Researcher: The target is an SRPBCC family protein from Paradevosia shaoguanensis.

Target sequence: MSEKPDFVVETYIRTTPKALWDALVNPDKTELYYYGGRVTSDFKVGSRYWFPDDKGGVMLDGEIVEIVPEKRLVTTFLAAWAPDKPATRVAYDIAPMGDVCKLTITHYEYEKAAPGVVGGWQLILAGLKTYLETGKPLNVPMPA

Starting minibinder: SAEEMLAWIRRLHREGRLMIVAQTVKEEDGREISYALLMYQKNGRQRAVPVRVTLEDFEAALQ

Folding the sequences together gives this model.
Amino acid sequence: MSEKPDFVVETYIRTTPKALWDALVNPDKTELYYYGGRVTSDFKVGSRYWFPDDKGGVMLDGEIVEIVPEKRLVTTFLAAWAPDKPATRVAYDIAPMGDVCKLTITHYEYEKAAPGVVGGWQLILAGLKTYLETGKPLNVPMPA
Amino acid sequence: SAEEMLAWIRRLHREGRLMIVAQTVKEEDGREISYALLMYQKNGRQRAVPVRVTLEDFEAALQ
């Protein structure tokens, strides 16, 4: 991997590793916190990993690089809003801590993937945490 | 069509129902092109769609 990650964020969620993993790989769950996107993959190393957009296209594309259920997911990341940039790499790491899981997102070469992103991982993770802890989606209010 | 997309963007923006959650601007064939991810509500759920429009048209739609 690169000598240093470009973007690392950790969040703590009152949940189990099984529930957190399900929220990462289950389209019925990603739909609630990931821009309405329903994750699509065979979830095997080398398989496509992508999110449809709301109009029949592709919001985010990539492939599975590494997968250890309930512990670690590594994918490539190629966003429709930054189409000429090389795919970057994202790692999700789950560490159980009693009734809490620590989820770490490492997005390598983040500046290539995310110029002009507003909210980004903060918004996604807030939605994920809200859903897992309350059973309800966050639904960030629209600006006036 | 591009015209229909821009009209939709303008309407949702004026109604306060549109959020731009990412944008990259690239020069293509002598023109600045906006690649943006737009978030909005549909049936009580938040949804997103990427768009590709000239920057000039996009900025005009957001006024």
């Amino acid at each position: 991997m690169s000598e240093k990650p470009d973007f690392v964020v950790e969040t703590y969620i009152r949940t189990t590793p099984k529930a957190l993993w399900d929220a990462l790989v289950n389209p019925d769950k990603t739909e609630l916190y990931y821009y309405g996107g329903r994750v699509t993959s065979d979830f095997k190393v080398g398989s496509r990993y992508w999110f449809p957009d709301d109009k029949g296209g592709v919001m985010l594309d990539g492939e599975i690089v590494e997968i250890v259920p309930e512990k670690r997911l590594v994918t490539t990341f190629l966003a429709a809003w930054a189409p000429d940039k090389p795919a970057t790499r994202v790692a999700y790491d789950i560490a159980p801590m009693g009734d809490v899981c620590k989820l770490t997102i490492t997005h390598y070469e983040y500046e290539k993937a995310a110029p002009g992103v507003v909210g980004g991982w903060q918004l996604i993770l807030a939605g994920l945490k809200t859903y897992l802890e309350t059973g309800k989606p966050l639904n960030v209010p629209m600006p006036a | 069509s591009a015209e229909e997309m821009l009209a939709w963007i303008r309407r949702l923006h004026r109604e306060g129902r549109l959020m731009i959650v990412a944008q990259t601007v690239k020069e293509e064939d002598g023109r600045e092109i906006s690649y943006a991810l737009l978030m909005y509500q549909k049936n009580g759920r938040q949804r997103a769609v990427p768009v590709r429009v000239t920057l000039e048209d996009f900025e005009a739609a957001l006024q």

All structures and binding effects here are computed, not measured.

The first variant combines A22F and Q46W. Binder Ala22 rests against target Trp81 and Val117, while Gln46 meets target Asn139, Val140 and Met142. Is this a predicted improvement or regression?

Modeller: A large regression. No reliable bound arrangement emerges, perhaps because one or both rings lack room. The starting design remains the baseline.

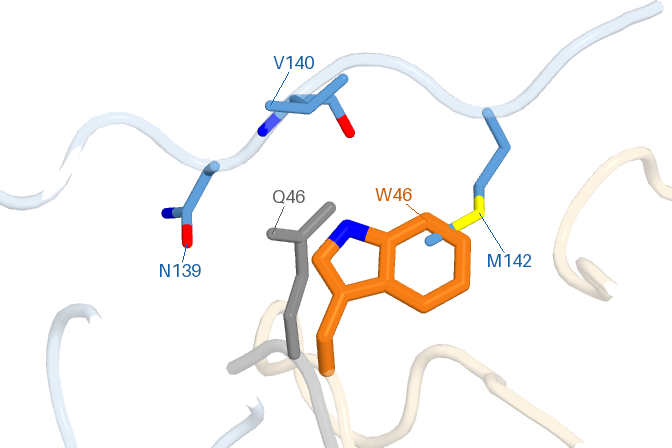
Q46W overlaid on the baseline's pose near target Asn139, Val140 and Met142, with the old side chain gray, the new orange and the target blue. Dashes in these pictures mark polar contacts in a single prediction; the description keeps to bonds found in a majority of the models.

Researcher: Take A36S with A48S. Binder Ala36 grazes target Trp81, and Ala48 forms backbone hydrogen bonds with target Tyr35 and Asp54. Would you expect a destabilised complex?

Modeller: No, predicted stability is about the same, so the baseline stays. Ser48 keeps those bonds and adds another to Tyr35's backbone, which may merely replace a bond to water.

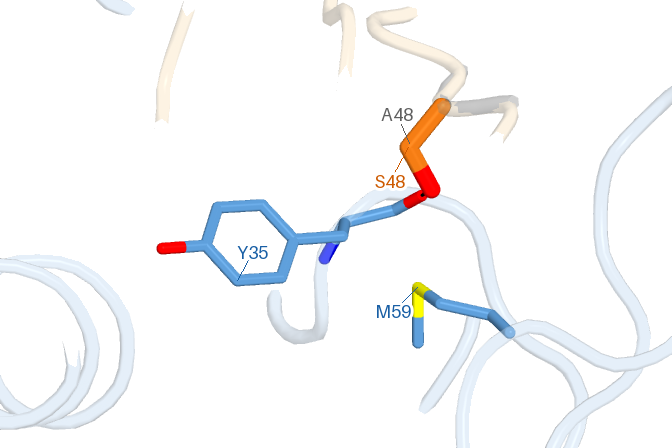
A48S with target Tyr35 and Met59.

Researcher: Consider L37Y and M39L, on the binder's second strand. Leu37 nestles against target Tyr35, Met59 and Trp81, and Met39 against target Tyr35 and Met142. True or false: these swaps would favor binding.

Modeller: False; they are predicted to disfavor it. The placement becomes uncertain. This greasy patch may be sensitive to side-chain shape, though either swap could be responsible.

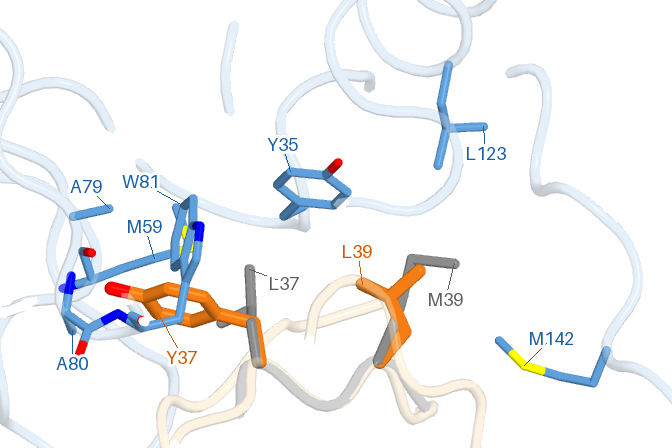
L37Y and M39L overlaid on the baseline's pose, near target Tyr35, Met59, Trp81 and Met142.

Researcher: L18F changes a binder loop residue skimming target Met142 and Pro143, and A48K changes the alanine lying against target Tyr35. Is this variant worth pursuing?

Modeller: No, predicted binding is worse, with no trustworthy pose. A long, charged lysine may fit poorly where the backbones meet, but its effect is not isolated.

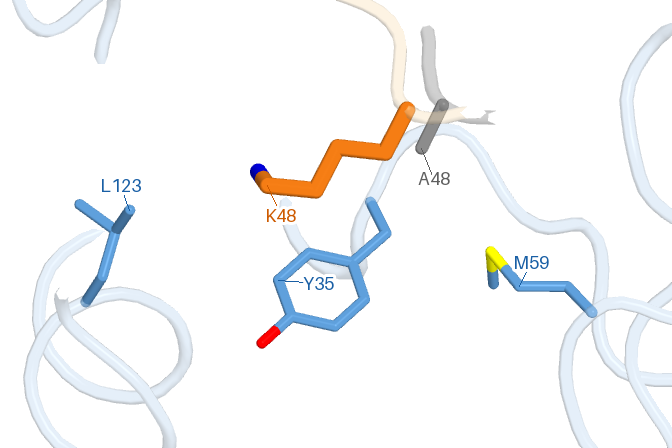
A48K with target Tyr35, Met59 and Leu123.

Researcher: R45I and P50A both lie on the binder's third strand. Arg45 brushes target Glu31 and Leu32; Pro50 sits against target Asp53 and Ala80. Improvement or regression?

Modeller: A predicted improvement, and the new baseline. Ile45 settles against target Leu32 and Pro137, and Ala50's backbone hydrogen-bonds to Asp53. Both the hydrophobic contact and the backbone NH, which proline lacks, could help.

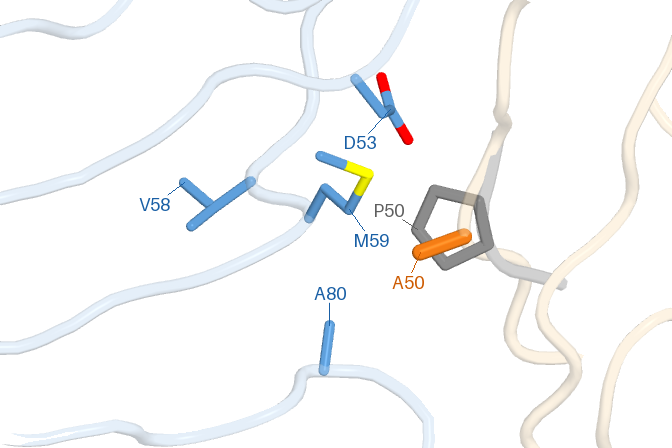
P50A with target Asp53, Val58, Met59 and Ala80.

Researcher: Now L37I and A50Y. Binder Leu37 currently touches target Met59 and Trp81, and Ala50 has that bond to Asp53. Would they destabilise the complex?

Modeller: Yes, it is likely destabilised. Ile37 keeps both partners, and Tyr50 keeps the bond while adding contact with target Asp53 and Ala80. Binder Gln41 and Ile45 lose contacts elsewhere, but the cause is unclear.

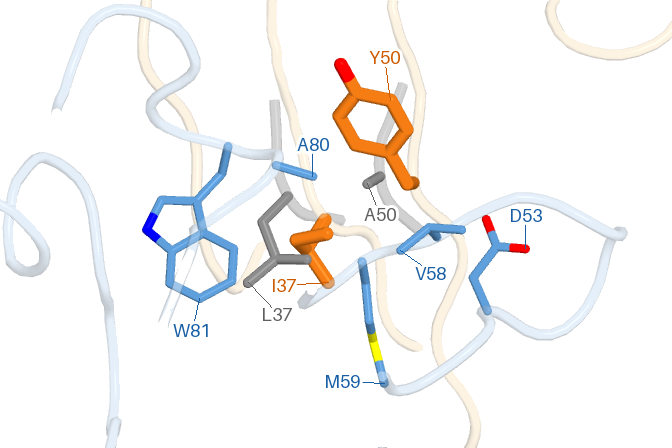
A50Y and L37I with target Asp53, Met59, Ala80 and Trp81.

Researcher: V49D replaces a binder valine leaning on target Lys55. True or false: it would favor binding.

Modeller: False; predicted binding is essentially unaffected, and valine stays. Asp49 forms a salt bridge with Lys55 but also approaches target Asp53, so attraction and repulsion may cancel.

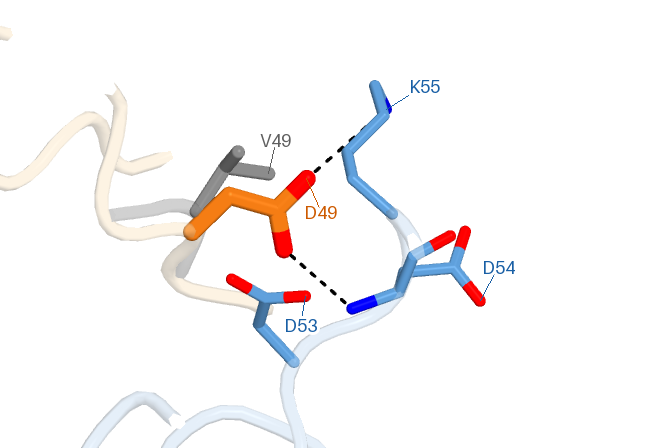
V49D with target Asp53, Asp54 and Lys55.

Researcher: What about G44Q with Q46N? Binder Gly44, in a loop, hardly reaches target Asn139, while Gln46 hydrogen-bonds to the backbones of target Gly36 and Val140. Worth pursuing?

Modeller: Yes, it is predicted to bind better and becomes the baseline. Gln44's backbone bonds to Asn139, the shorter Asn46 keeps both bonds, and binder Lys42 regains a salt bridge with target Asp54. The pair may seat this turn more snugly.

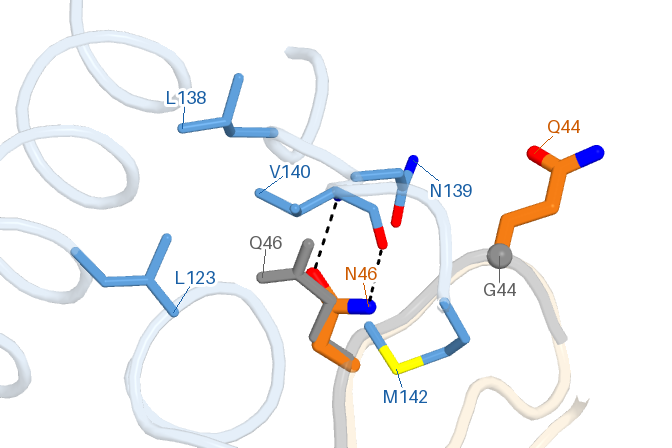
Q46N and G44Q with target Asn139, Val140 and Met142.

Researcher: Take R47I and A48R. Binder Arg47 forms salt bridges with target Glu31 and Asp54, and Ala48 pairs with the backbones of target Tyr35 and Asp54. Which way does the prediction go?

Modeller: Toward weaker binding. Ile47 makes neither bridge, and Arg48 loses the backbone bond to Asp54. Moving the positive charge one position along apparently cannot preserve the network.

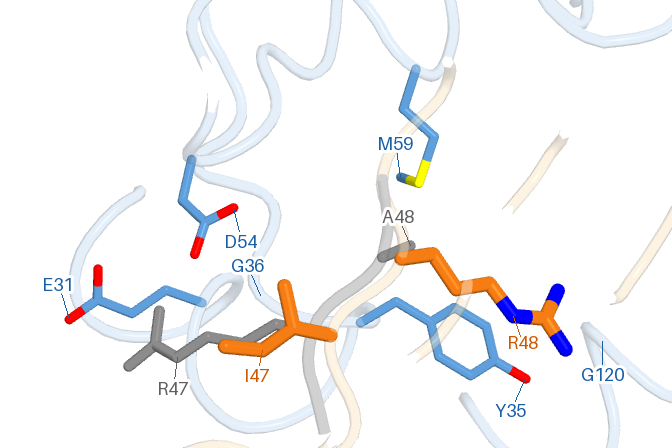
A48R and R47I with target Glu31, Tyr35 and Asp54.

Researcher: T24P comes with I45R. Binder Thr24 hydrogen-bonds to target Trp81's backbone, and Ile45 covers target Leu32 and Pro137. Would you expect destabilisation?

Modeller: Yes, the modelled complex is less stable. Pro24 touches target Trp81 and Pro115 without that bond, and Arg45 trades its hydrophobic contacts for a backbone bond to target Asn139. Either loss could matter.

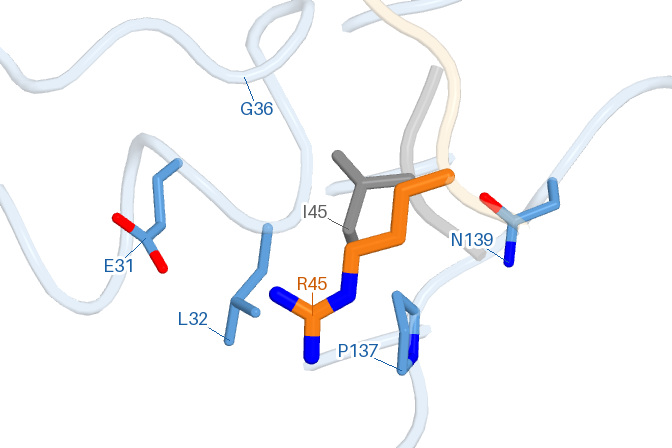
I45R with target Leu32, Pro137 and Asn139.

Researcher: A22G removes a methyl group from the binder's first strand, where it meets target Trp81 and Pro115. True or false: this would favor binding.

Modeller: True in the prediction, so Gly22 joins the baseline. It scarcely touches either residue, yet binder Gln41 and Asn46 gain contacts with target Asn139. Less bulk or more flexibility may let the binder settle better.

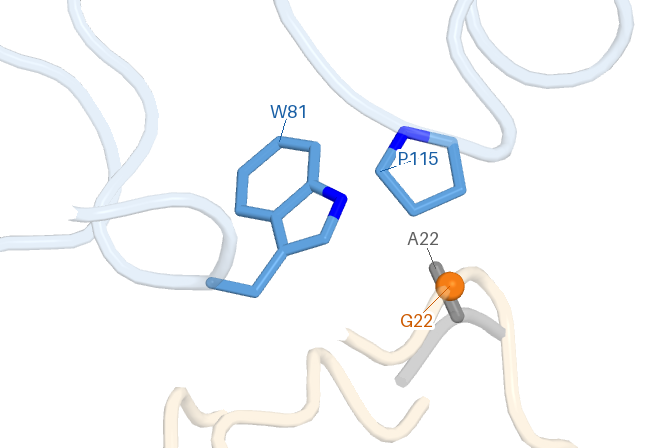
A22G with target Trp81 and Pro115.

Researcher: Consider V21S and L37W. Binder Val21 lightly touches target Tyr35, Pro115 and Gly116; Leu37 lies against target Tyr35, Met59 and Trp81. Is the variant worth pursuing?

Modeller: No, predicted binding is far worse, and no dependable pose appears. Tryptophan may overfill leucine's space, while serine could weaken the first strand.

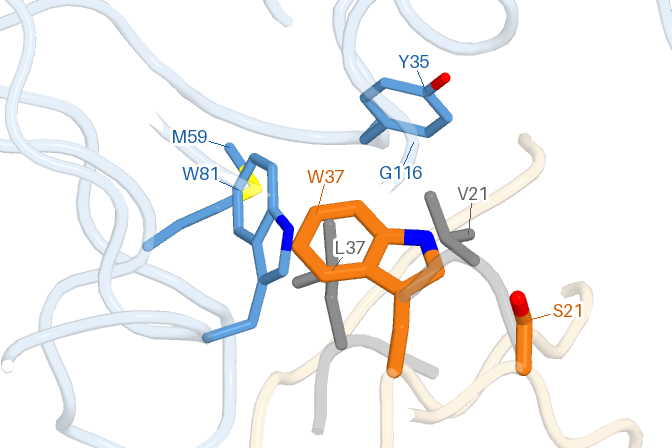
L37W and V21S with target Tyr35, Met59, Trp81 and Gly116.

Researcher: With M19Y and V49N, binder Met19 starts against target Pro143 and Val49 against target Lys55. Improvement or regression?

Modeller: A large predicted regression, without a convincing pose to explain it. Position 49 tolerated aspartate, which casts some suspicion on the rigid tyrosine, but asparagine cannot form aspartate's salt bridge.

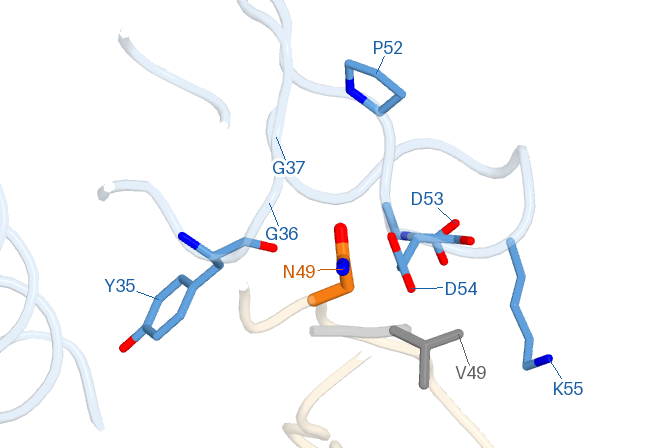
V49N overlaid on the baseline's pose, near target Asp53, Asp54 and Lys55.

Researcher: Q41M replaces a binder glutamine that hydrogen-bonds to target Asn139 and Val140 and touches Met142. Would it destabilise the complex?

Modeller: No, stability likely stays about the same, and glutamine is kept. Met41 retains only contact with Asn139. The lost bonds may be worth little because water competes for them.

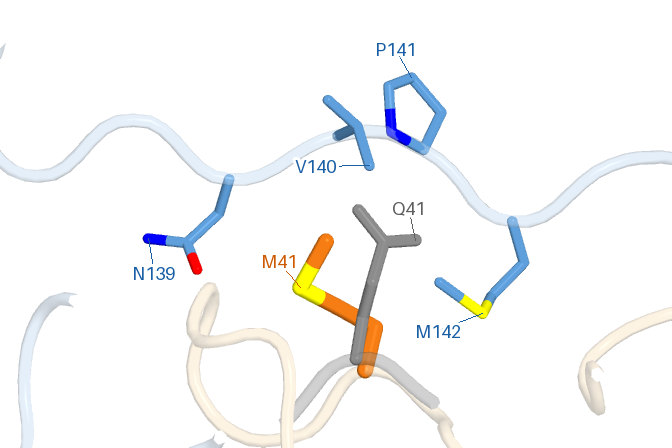
Q41M with target Asn139, Val140 and Met142.

Researcher: Take L37V and Y40F. Binder Leu37 spans target Tyr35, Met59 and Trp81, and Tyr40 hydrogen-bonds to target Asp54. True or false: the pair would favor binding.

Modeller: False; predicted binding falls sharply. Val37 reaches only Trp81, and Phe40 still touches Asp54 but lacks the bonding hydroxyl. Both losses plausibly contribute.

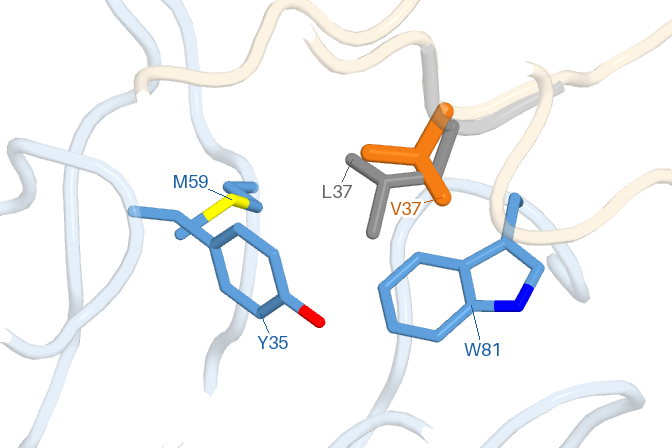
L37V with target Tyr35, Met59 and Trp81.

Researcher: T24W and A50K alter the binder residues bonded to target Trp81 and Asp53, respectively. Worth pursuing?

Modeller: No, expected binding is much weaker. Trp24 loses threonine's bond and lies against target Lys85 and Pro115. Lys50 keeps its backbone bond and touches Trp81, but forms no salt bridge. Extra bulk may unseat the binder.

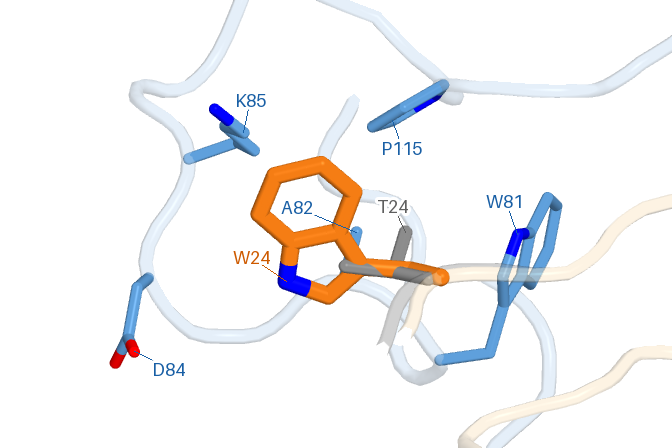
T24W with target Trp81, Lys85 and Pro115.

Researcher: Now V21Y with Y40F. Binder Val21 only skirts target Tyr35, Pro115 and Gly116, while Tyr40 bonds to target Asp54. Improvement or regression?

Modeller: A large regression in predicted binding, with the placement unresolved. Crowding at 21 or the missing hydroxyl at 40 could explain it.

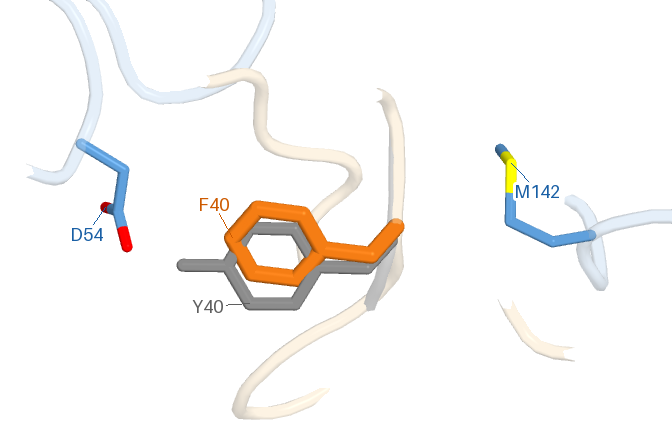
Y40F with target Asp54 and Met142.

Researcher: R17Y changes a binder loop residue that just grazes target Met142. Would you expect it to destabilise the complex?

Modeller: Yes, that is the prediction. Tyr17 makes little contact itself, but binder Thr24, Lys26 and Met39 lose contacts with target Trp81, Asp84 and Met142, respectively. Others form, so the effect may be an indirect shift.

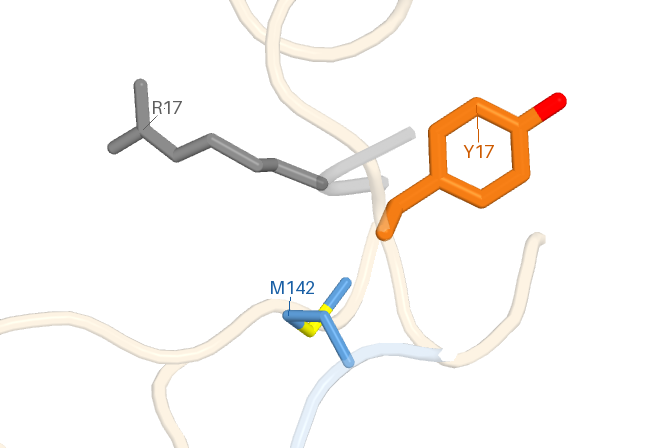
R17Y with target Met142.

Researcher: L37S puts a small polar residue where the binder's leucine meets target Tyr35, Met59 and Trp81. True or false: it would favor binding.

Modeller: False; it is predicted to disfavor binding strongly. Ser37 touches only Trp81. This swap stands alone, supporting the inference that leucine's hydrophobic filling matters.

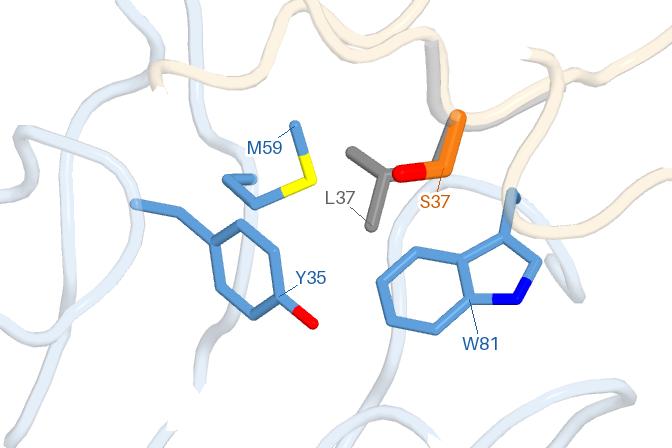
L37S with target Tyr35, Met59 and Trp81.

Researcher: Which design comes out best?

Modeller: The one carrying A22G, G44Q, R45I, Q46N and P50A. It has a confidently modelled interface and far better predicted binding than the start.

Final binder: SAEEMLAWIRRLHREGRLMIVGQTVKEEDGREISYALLMYQKNQINRAVAVRVTLEDFEAALQ

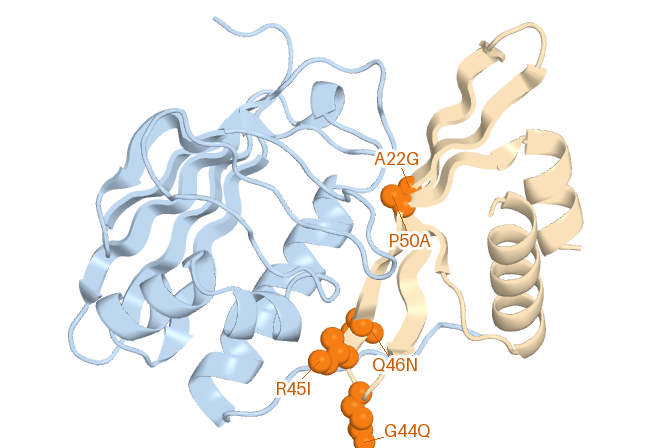
The whole final complex, with the target pale blue, the binder pale orange and side chains that differ from the start as orange spheres.

Researcher: What does this target want from a binder?

Modeller: The predictions favor leucine at binder position 37, against target Tyr35, Met59 and Trp81, with binder Met39 and Tyr35 extending the hydrophobic contact. They favor a small residue at 48, whose backbone pairs with target Tyr35 and Asp54, and glycine at 22.

Evidence from paired swaps supports binder Tyr40 and Arg47 facing target Asp54, Thr24 bonding to target Trp81, and Ile45 on target Leu32. It also supports alanine at 50 and the Gln44 and Asn46 pair beside target Asn139. Positions 41 and 49 allow some latitude.

The predictions argue against shrinking or enlarging Leu37, stripping the polar partners of target Asp54, and introducing aromatic rings at snug sites: every variant with a new ring of that kind fares worse, though most carry a second swap.